A nanobody against a bacterial nucleotidyltransferase domain

The surface covered by this nanobody consisted of two helical stretches of its target and the loops beside them. The target was a polymerase beta nucleotidyltransferase domain-containing protein from Gammaproteobacteria, possibly just one domain of it. None of the nanobodies was made or assayed, so every structure and binding effect here is a prediction.

Target sequence: MDIEEAATIVAKWAEQKKEISKVQFFGSRVKGTHTSESDLDVAIELVSNLDESGGLSIWMRSSDLWTEELNALLPCDVQAEWDDGENTDIINSGLLEARMLVYEKI

Starting nanobody: QVQLVESGGGLVQAGGSLRLSCGASGTIDDFSVMGWYRQASGKQRELVASITSVGHTKYADSVKGRFTISRDNAKNTVYLQMNSLKPEDTAVYYCKAEDFFTDDSAVYWGQGTQVTVSS

The two are predicted to dock like this:
């Protein structure tokens, strides 16, 4: 599966999640340094109408289920990370190197 | 309300073949993923094979090369061709359908069909 096919699937999935405001891919699959065994790195932003404690609560309840759903939809394993703007060094460095916008809620 | 209906199970000699079918009954939306799980007596239910609506497949290592999953999107039906059957394949086989593209993500299970492979 190429990354554009994955983006189409993930965008359709994310559109149905009221809590998700934006999804981006990053990491080796966006940089083109990946193998067929590489994870797909996915940064998920949550709707800004929630305070930060509400965002954490949503992430803690949903991230395992969302990862299971995405793993079922894609031929590769998904590594999903919460992009809260501040708290994940992996997301910040990965997005600065390379990113691909997949979904953004209007 | 959606019901998944499995067919094609039964008793077969080792080395034989079976084809399982699973169709949805009732009002049906397209499912994003359909697949087969199995549960041998005393064991946990495990994935056997899955297929997305766009045709991407996954297989358990224990069945690769012997089993083939296929899907008819127009009928919301999934098939499992099981060749070179071994006694270890004896289990109840469950159809699963998942829809992650609607407002309320939904998971449906069939009631299961017994596959028994005799030596």
């Amino acid at each position: 599966m190429d990354i554009e096919e994955a983006a189409t699937i993930v965008a359709k999935w994310a559109e149905q999640k009221k809590e998700i405001s934006k999804v981006q891919f990053f990491g080796s699959r966006v940089k083109g340094t990946h193998t067929s065994e590489s994870d797909l790195d996915v940064a998920i932003e949550l709707v800004s109408n929630l305070d930060e404690s509400g965002g954490l609560s949503i992430w803690m309840r949903s991230s395992d289920l969302w990862t299971e759903e995405l793993n079922a939809l894609l031929p590769c394993d998904v590594q999903a990370e919460w992009d809260d703007g501040e708290n994940t060094d992996i997301i910040n460095s990965g997005l600065l190197e390379a990113r691909m916008l997949v979904y953004e809620k209007i | 309300q959606v019901q998944l209906v499995e067919s094609g199970g039964g008793l077969v000699q080792a080395g034989g073949s079976l084809r399982l079918s699973c169709g949805a009954s009732g009002t049906i939306d397209d499912f994003s993923v359909m697949g087969w799980y199995r549960q041998a007596s005393g064991k946990q239910r495990e994935l056997v094979a899955s297929i997305t609506s766009v045709g991407h497949t996954k297989y358990a290592d224990s069945v690769k090369g012997r089993f083939t999953i296929s899907r008819d999107n127009a009928k919301n039906t999934v098939y499992l061709q099981m060749n070179s059957l071994k006694p270890e394949d004896t289990a109840v086989y469950y159809c699963k359908a998942e829809d992650f593209f609607t407002d309320d993500s939904a998971v449906y299970w069939g009631q299961g069909t017994q596959v028994t492979v005799s030596s």

Residues are numbered sequentially along each chain, not by an antibody scheme. In the starting model, the nanobody's Val33 in CDR1, Thr52 in CDR2, and Phe100 and Phe101 in CDR3 gathered around the target's Leu73. From CDR2, His56 lay against the target's Met1, while Lys58 hydrogen-bonded to the backbone of Asn71 and Leu74. From CDR3, the Asp103 backbone and Ser105 made hydrogen bonds to the target's Gln16 and Lys17, respectively. Every mutation was in the nanobody, and each mutant was built on and compared with the best design so far, which we will call the working design.

1. With Thr102→Ser, the modelled interface deteriorated. This CDR3 threonine had only grazed the target's Gln16, yet the serine mutant could not be placed on the target with confidence. So faint a contact hardly explains the loss, although the branched side chain of threonine may have helped to shape the loop.

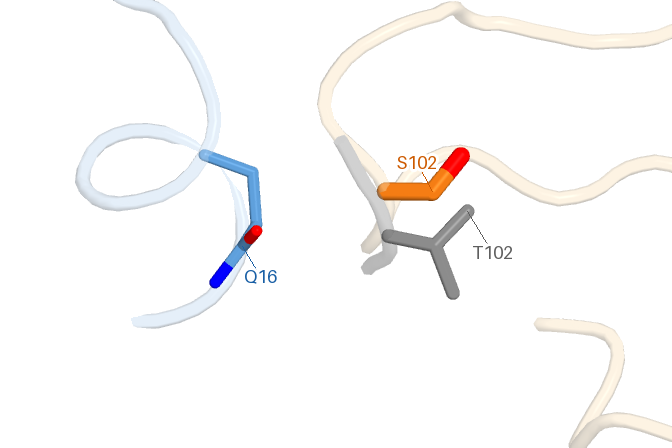
Thr102→Ser near the target's Gln16, with the old side chain in gray, the new one in orange and target residues in blue. The close-ups each come from a single predicted structure, whose polar contacts are dashed; some don't hold up in repeat predictions, and the text doesn't count them.

2. Val33→Tyr + Thr102→Met was inferior by the score. Val33 had rested on the target's Ala72 and Leu73, Thr102 had brushed Gln16, and the double mutant had no reliable pose. A tyrosine might have crowded a space suited to valine, but the two mutations could not be judged separately.

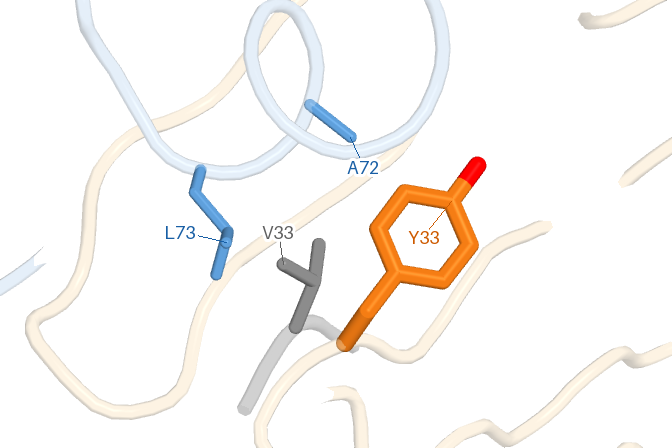
Val33→Tyr, shown with the target's Ala72 and Leu73.

3. His56→Tyr improved the modelled interface. The CDR2 histidine had leaned on the target's Met1, whereas tyrosine hydrogen-bonded to Glu5 and packed against Pro75. Tyrosine probably suited the spot because it offers both a flat ring for a proline to rest on and a hydroxyl that can donate to a carboxylate. This mutant became the working design.

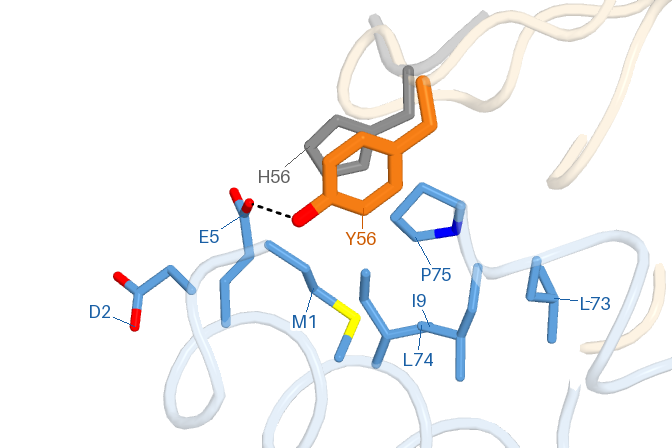
His56→Tyr among target residues including Met1, Glu5 and Pro75.

4. The Thr102→Tyr mutant came out inferior by the score. Threonine's light touch on the target's Gln16 disappeared, and the much larger tyrosine found no lasting partner. With both a smaller and a larger side chain having fared worse here, a role for threonine in loop shape remained plausible, though unproven.

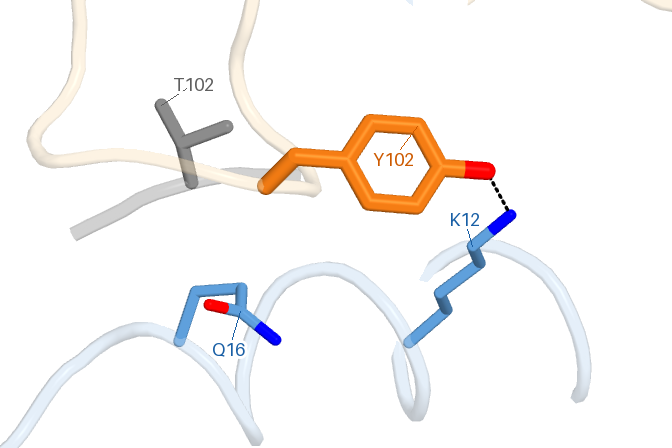
Thr102→Tyr beside the target's Lys12 and Gln16.

5. After Tyr56→Asn, the modelled interface deteriorated sharply. Tyrosine had linked the target's Glu5 and Pro75, and with asparagine no convincing complex emerged. Asparagine can donate hydrogen bonds too, but it is short and lacks the ring that histidine and tyrosine share, so reach and packing surface were probably what it missed.

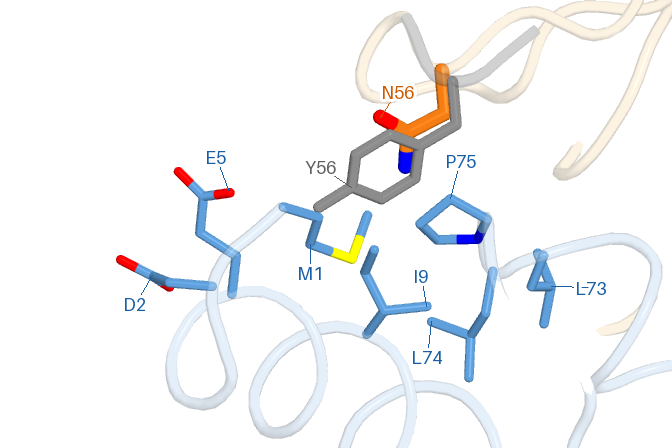
Tyr56→Asn, with Glu5, Ile9 and Pro75 among the target residues drawn.

6. Phe101→Val was far inferior by the score. This CDR3 phenylalanine had packed against the target's Lys12, Trp13 and Leu73, bridging the two helical stretches, and the valine mutant had no dependable placement. Valine is also hydrophobic, which suggested that the site needed the size or flat shape of the ring as well.

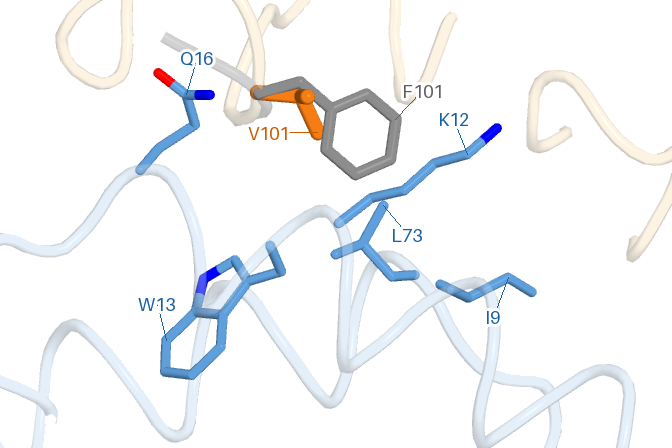
Phe101→Val facing the target's Ile9, Lys12, Trp13, Gln16 and Leu73.

7. Phe101→Arg likewise brought a large deterioration of the modelled interface. Where the ring had met the target's Lys12, Trp13 and Leu73, arginine left the pose uncertain. It had ample length, but would presumably have pushed a positive charge into a largely nonpolar site next to a lysine.

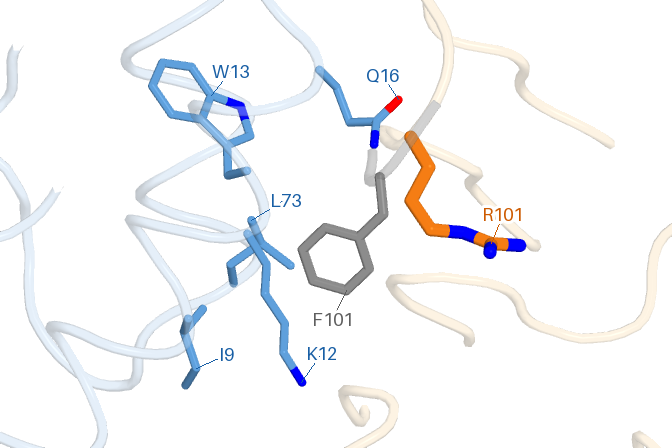
Phe101→Arg, shown with target residues including Lys12, Trp13 and Leu73.

8. For Glu98→Leu, the score pointed to an inferior design. The glutamate, early in CDR3, had made no persistent contact with the target, yet the leucine mutant could not be docked with confidence. The contacts offered no explanation, and the working design kept its glutamate.

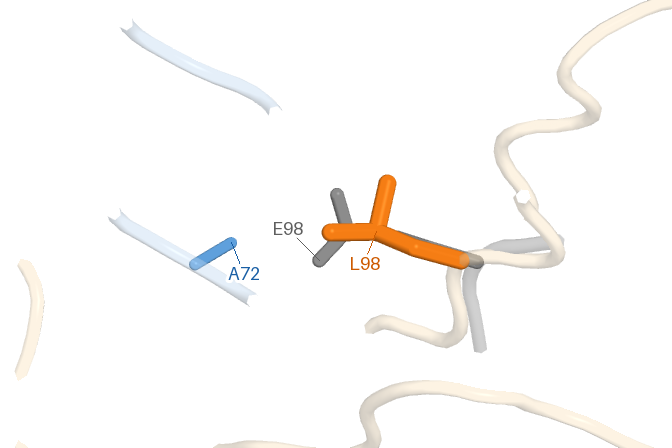
Glu98→Leu near the target's Ala72.

9. The modelled interface improved with Val54→Tyr. Valine in CDR2 had only skimmed the target's Glu5 and Ile9, whereas tyrosine packed against both, and the neighbouring Tyr56 picked up packing contacts with the same pair. The larger ring seems to have filled a gap over this helix, covering the isoleucine and the carbon portion of the glutamate. Tyr54 joined Tyr56 in the working design.

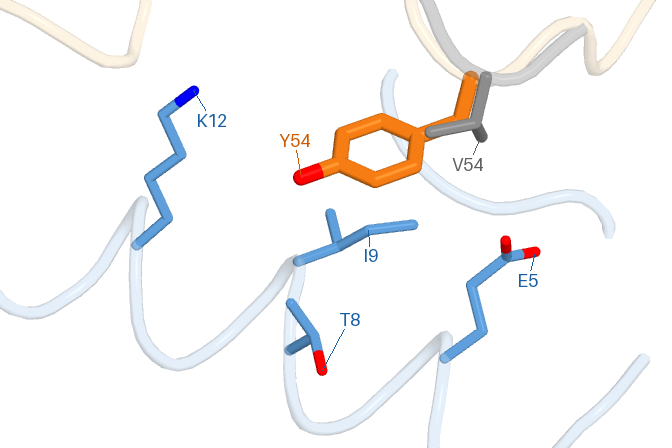
Val54→Tyr alongside the target's Glu5, Thr8, Ile9 and Lys12.

10. Phe100→Leu + Asp103→Thr proved superior by the score. In CDR3, Leu100 packed against the target's Glu69 and Leu73, as phenylalanine had. Asp103 was by then only brushing Gln16, and threonine did the same. These unchanged partners did not explain the gain, and neither mutation could claim it alone, but an aromatic ring was evidently not required at position 100. Both were carried forward.

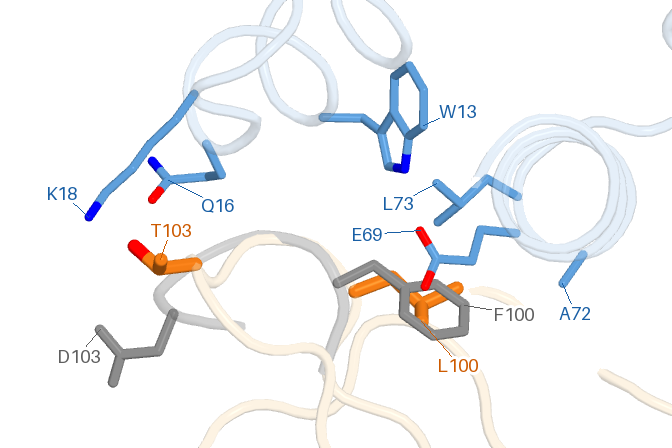
Phe100→Leu + Asp103→Thr, with Gln16, Glu69 and Leu73 among the target residues drawn.

11. Asp30→Ser left the modelled interface essentially unchanged. Neither side chain at this CDR1 position made steady contact with the target, so removing the charge presumably mattered little. The working design retained Asp30.

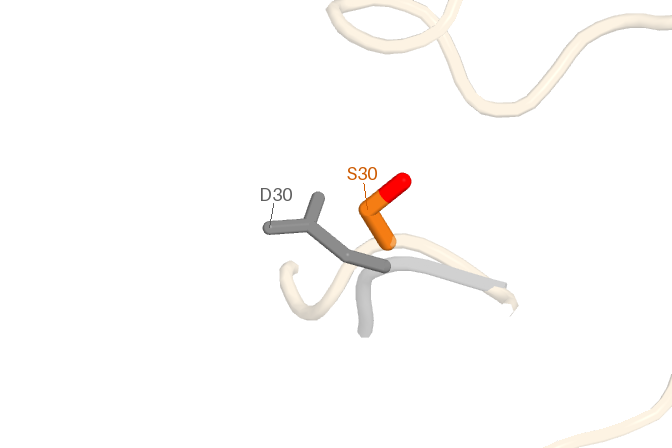
Asp30→Ser, with no target residue close enough to be drawn.

12. With Tyr56→Thr + Leu100→Ser, the modelled interface deteriorated severely. Tyr56 had hydrogen-bonded to the target's Glu5 and packed on Glu5 and Pro75, while Leu100 had covered Glu69 and Leu73. Shrinking both to small polar residues left no trustworthy pose. Lost packing in two loops was a likely cause, though the share of each mutation was unknown.

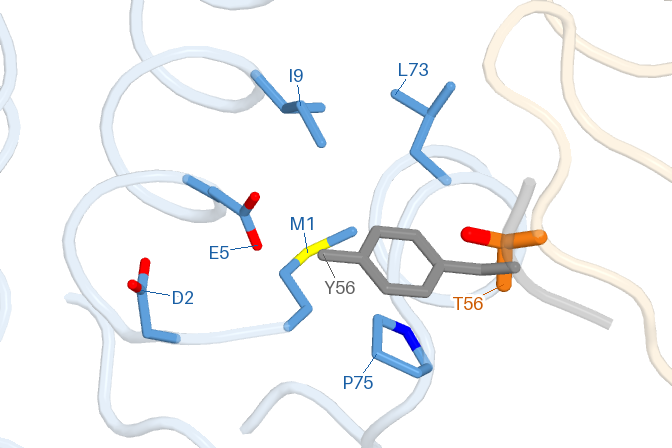
Tyr56→Thr among target residues including Glu5, Ile9 and Pro75.

13. By the score, Thr52→Ser + Ser105→Leu was inferior to the working design. Ser52 kept threonine's contact with the target's Leu73, and Tyr56 gained one with Leu74. Ser105, however, had been hydrogen-bonding to the target's Glu69, and leucine merely grazed Glu69 and Lys17. Losing a hydroxyl between two charged residues was a plausible cost, but an effect of Ser52 could not be excluded.

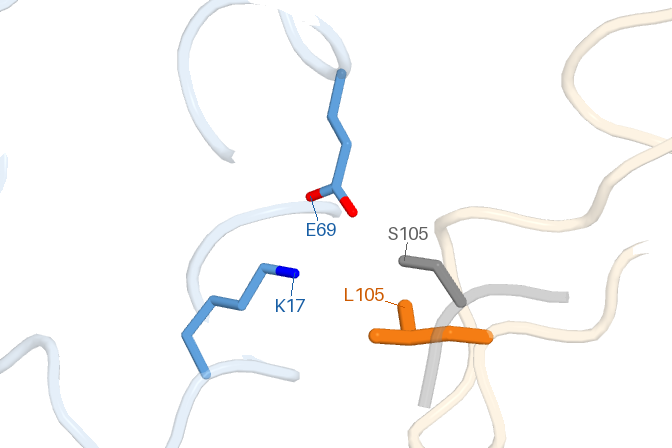
Ser105→Leu with the target's Lys17 and Glu69.

14. Phe101→Thr gave a mutant far inferior by the score. The phenylalanine by now packed on the target's Ile9 as well as Lys12, Trp13 and Leu73, and threonine yielded no credible binding geometry. As with valine and arginine, the likely problem was the absence of a broad nonpolar ring to span these residues.

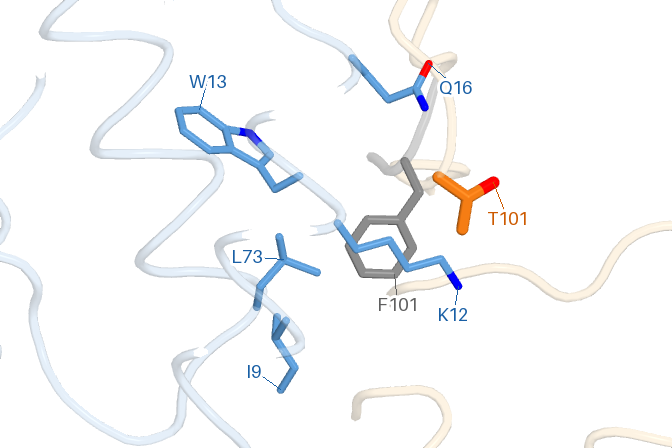
Phe101→Thr, laid onto the earlier design's pose, with the target's Ile9, Lys12, Trp13, Gln16 and Leu73.

15. Leu100→Lys made the modelled interface deteriorate steeply. Leucine had packed on the target's Glu69 and Leu73, and the lysine mutant could not be positioned reliably. A salt bridge to Glu69 might have looked possible, but both residues that had sat well here, phenylalanine and leucine, were nonpolar. Covering Leu73 probably mattered more than matching the nearby charge.

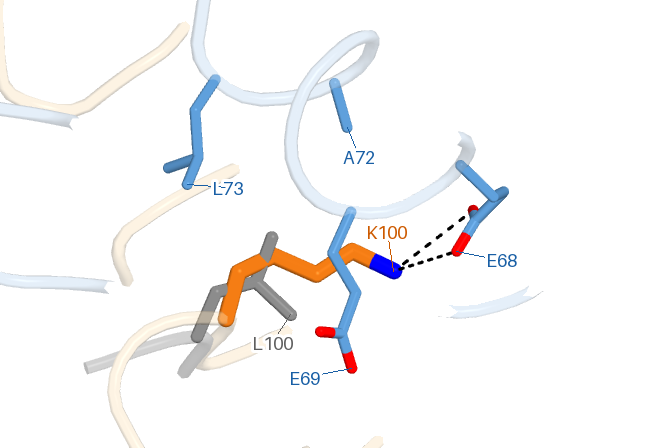
Leu100→Lys beside the target's Glu68, Glu69, Ala72 and Leu73.

16. Under Glu98→Met, the modelled interface improved. Methionine only brushed the target's Ala72, as glutamate had come to do. The new contacts arose in CDR2, where Tyr54 packed against the target's Leu73 and hydrogen-bonded to its backbone, so the effect may have been indirect. Methionine is uncharged but, unlike leucine, keeps a slender, flexible chain, which may have let the loops settle differently. Leucine had been tried in an earlier design, however, so the comparison was imperfect. This mutant became the working design.

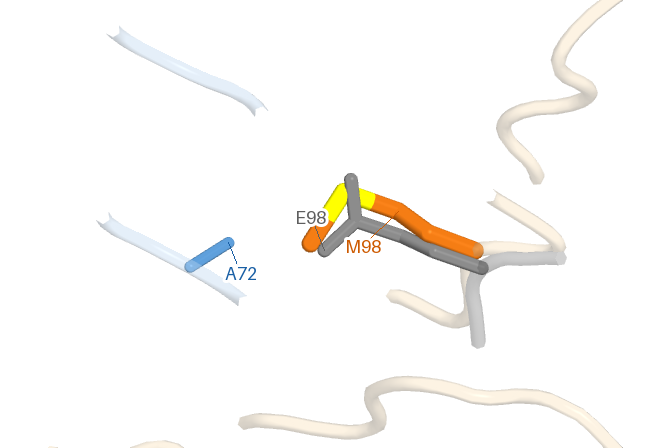
Glu98→Met next to the target's Ala72.

That last mutant was the best overall, carrying Val54→Tyr + His56→Tyr + Glu98→Met + Phe100→Leu + Asp103→Thr. It was far superior to the starting nanobody by the score, and its interface was predicted with confidence.

Final nanobody: QVQLVESGGGLVQAGGSLRLSCGASGTIDDFSVMGWYRQASGKQRELVASITSYGYTKYADSVKGRFTISRDNAKNTVYLQMNSLKPEDTAVYYCKAMDLFTTDSAVYWGQGTQVTVSS

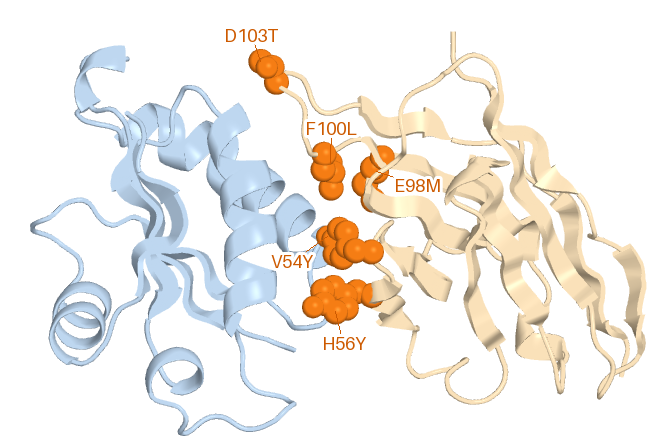
The whole final complex, with the target in pale blue, the nanobody in pale orange and the side chains that differ from the start as orange spheres.

So what did this target want from a binder? The predictions favored nonpolar cover around its Leu73, supplied by the nanobody's Thr52, Tyr54, Leu100 and Phe101. Position 101 called for a large aromatic ring spanning the target's Ile9, Lys12, Trp13 and Leu73, while position 100 accepted either leucine or phenylalanine. In CDR2, tyrosines were favored at 54, over the target's Ile9 and Leu73, and at 56, between its Glu5 and Pro75.

Around this core, the final model kept the nanobody's Val33 on Ala72, Lys58 bonded to the backbone of Asn71 and Leu74, and Ser105 bonded to Lys17 and Glu69. None of these three was mutated alone, so their requirements were less certain. Thr102 and Met98 were favored despite little direct contact. Above all, the predictions argued against small side chains at 56 and 101, and against a positive charge at 100 or 101.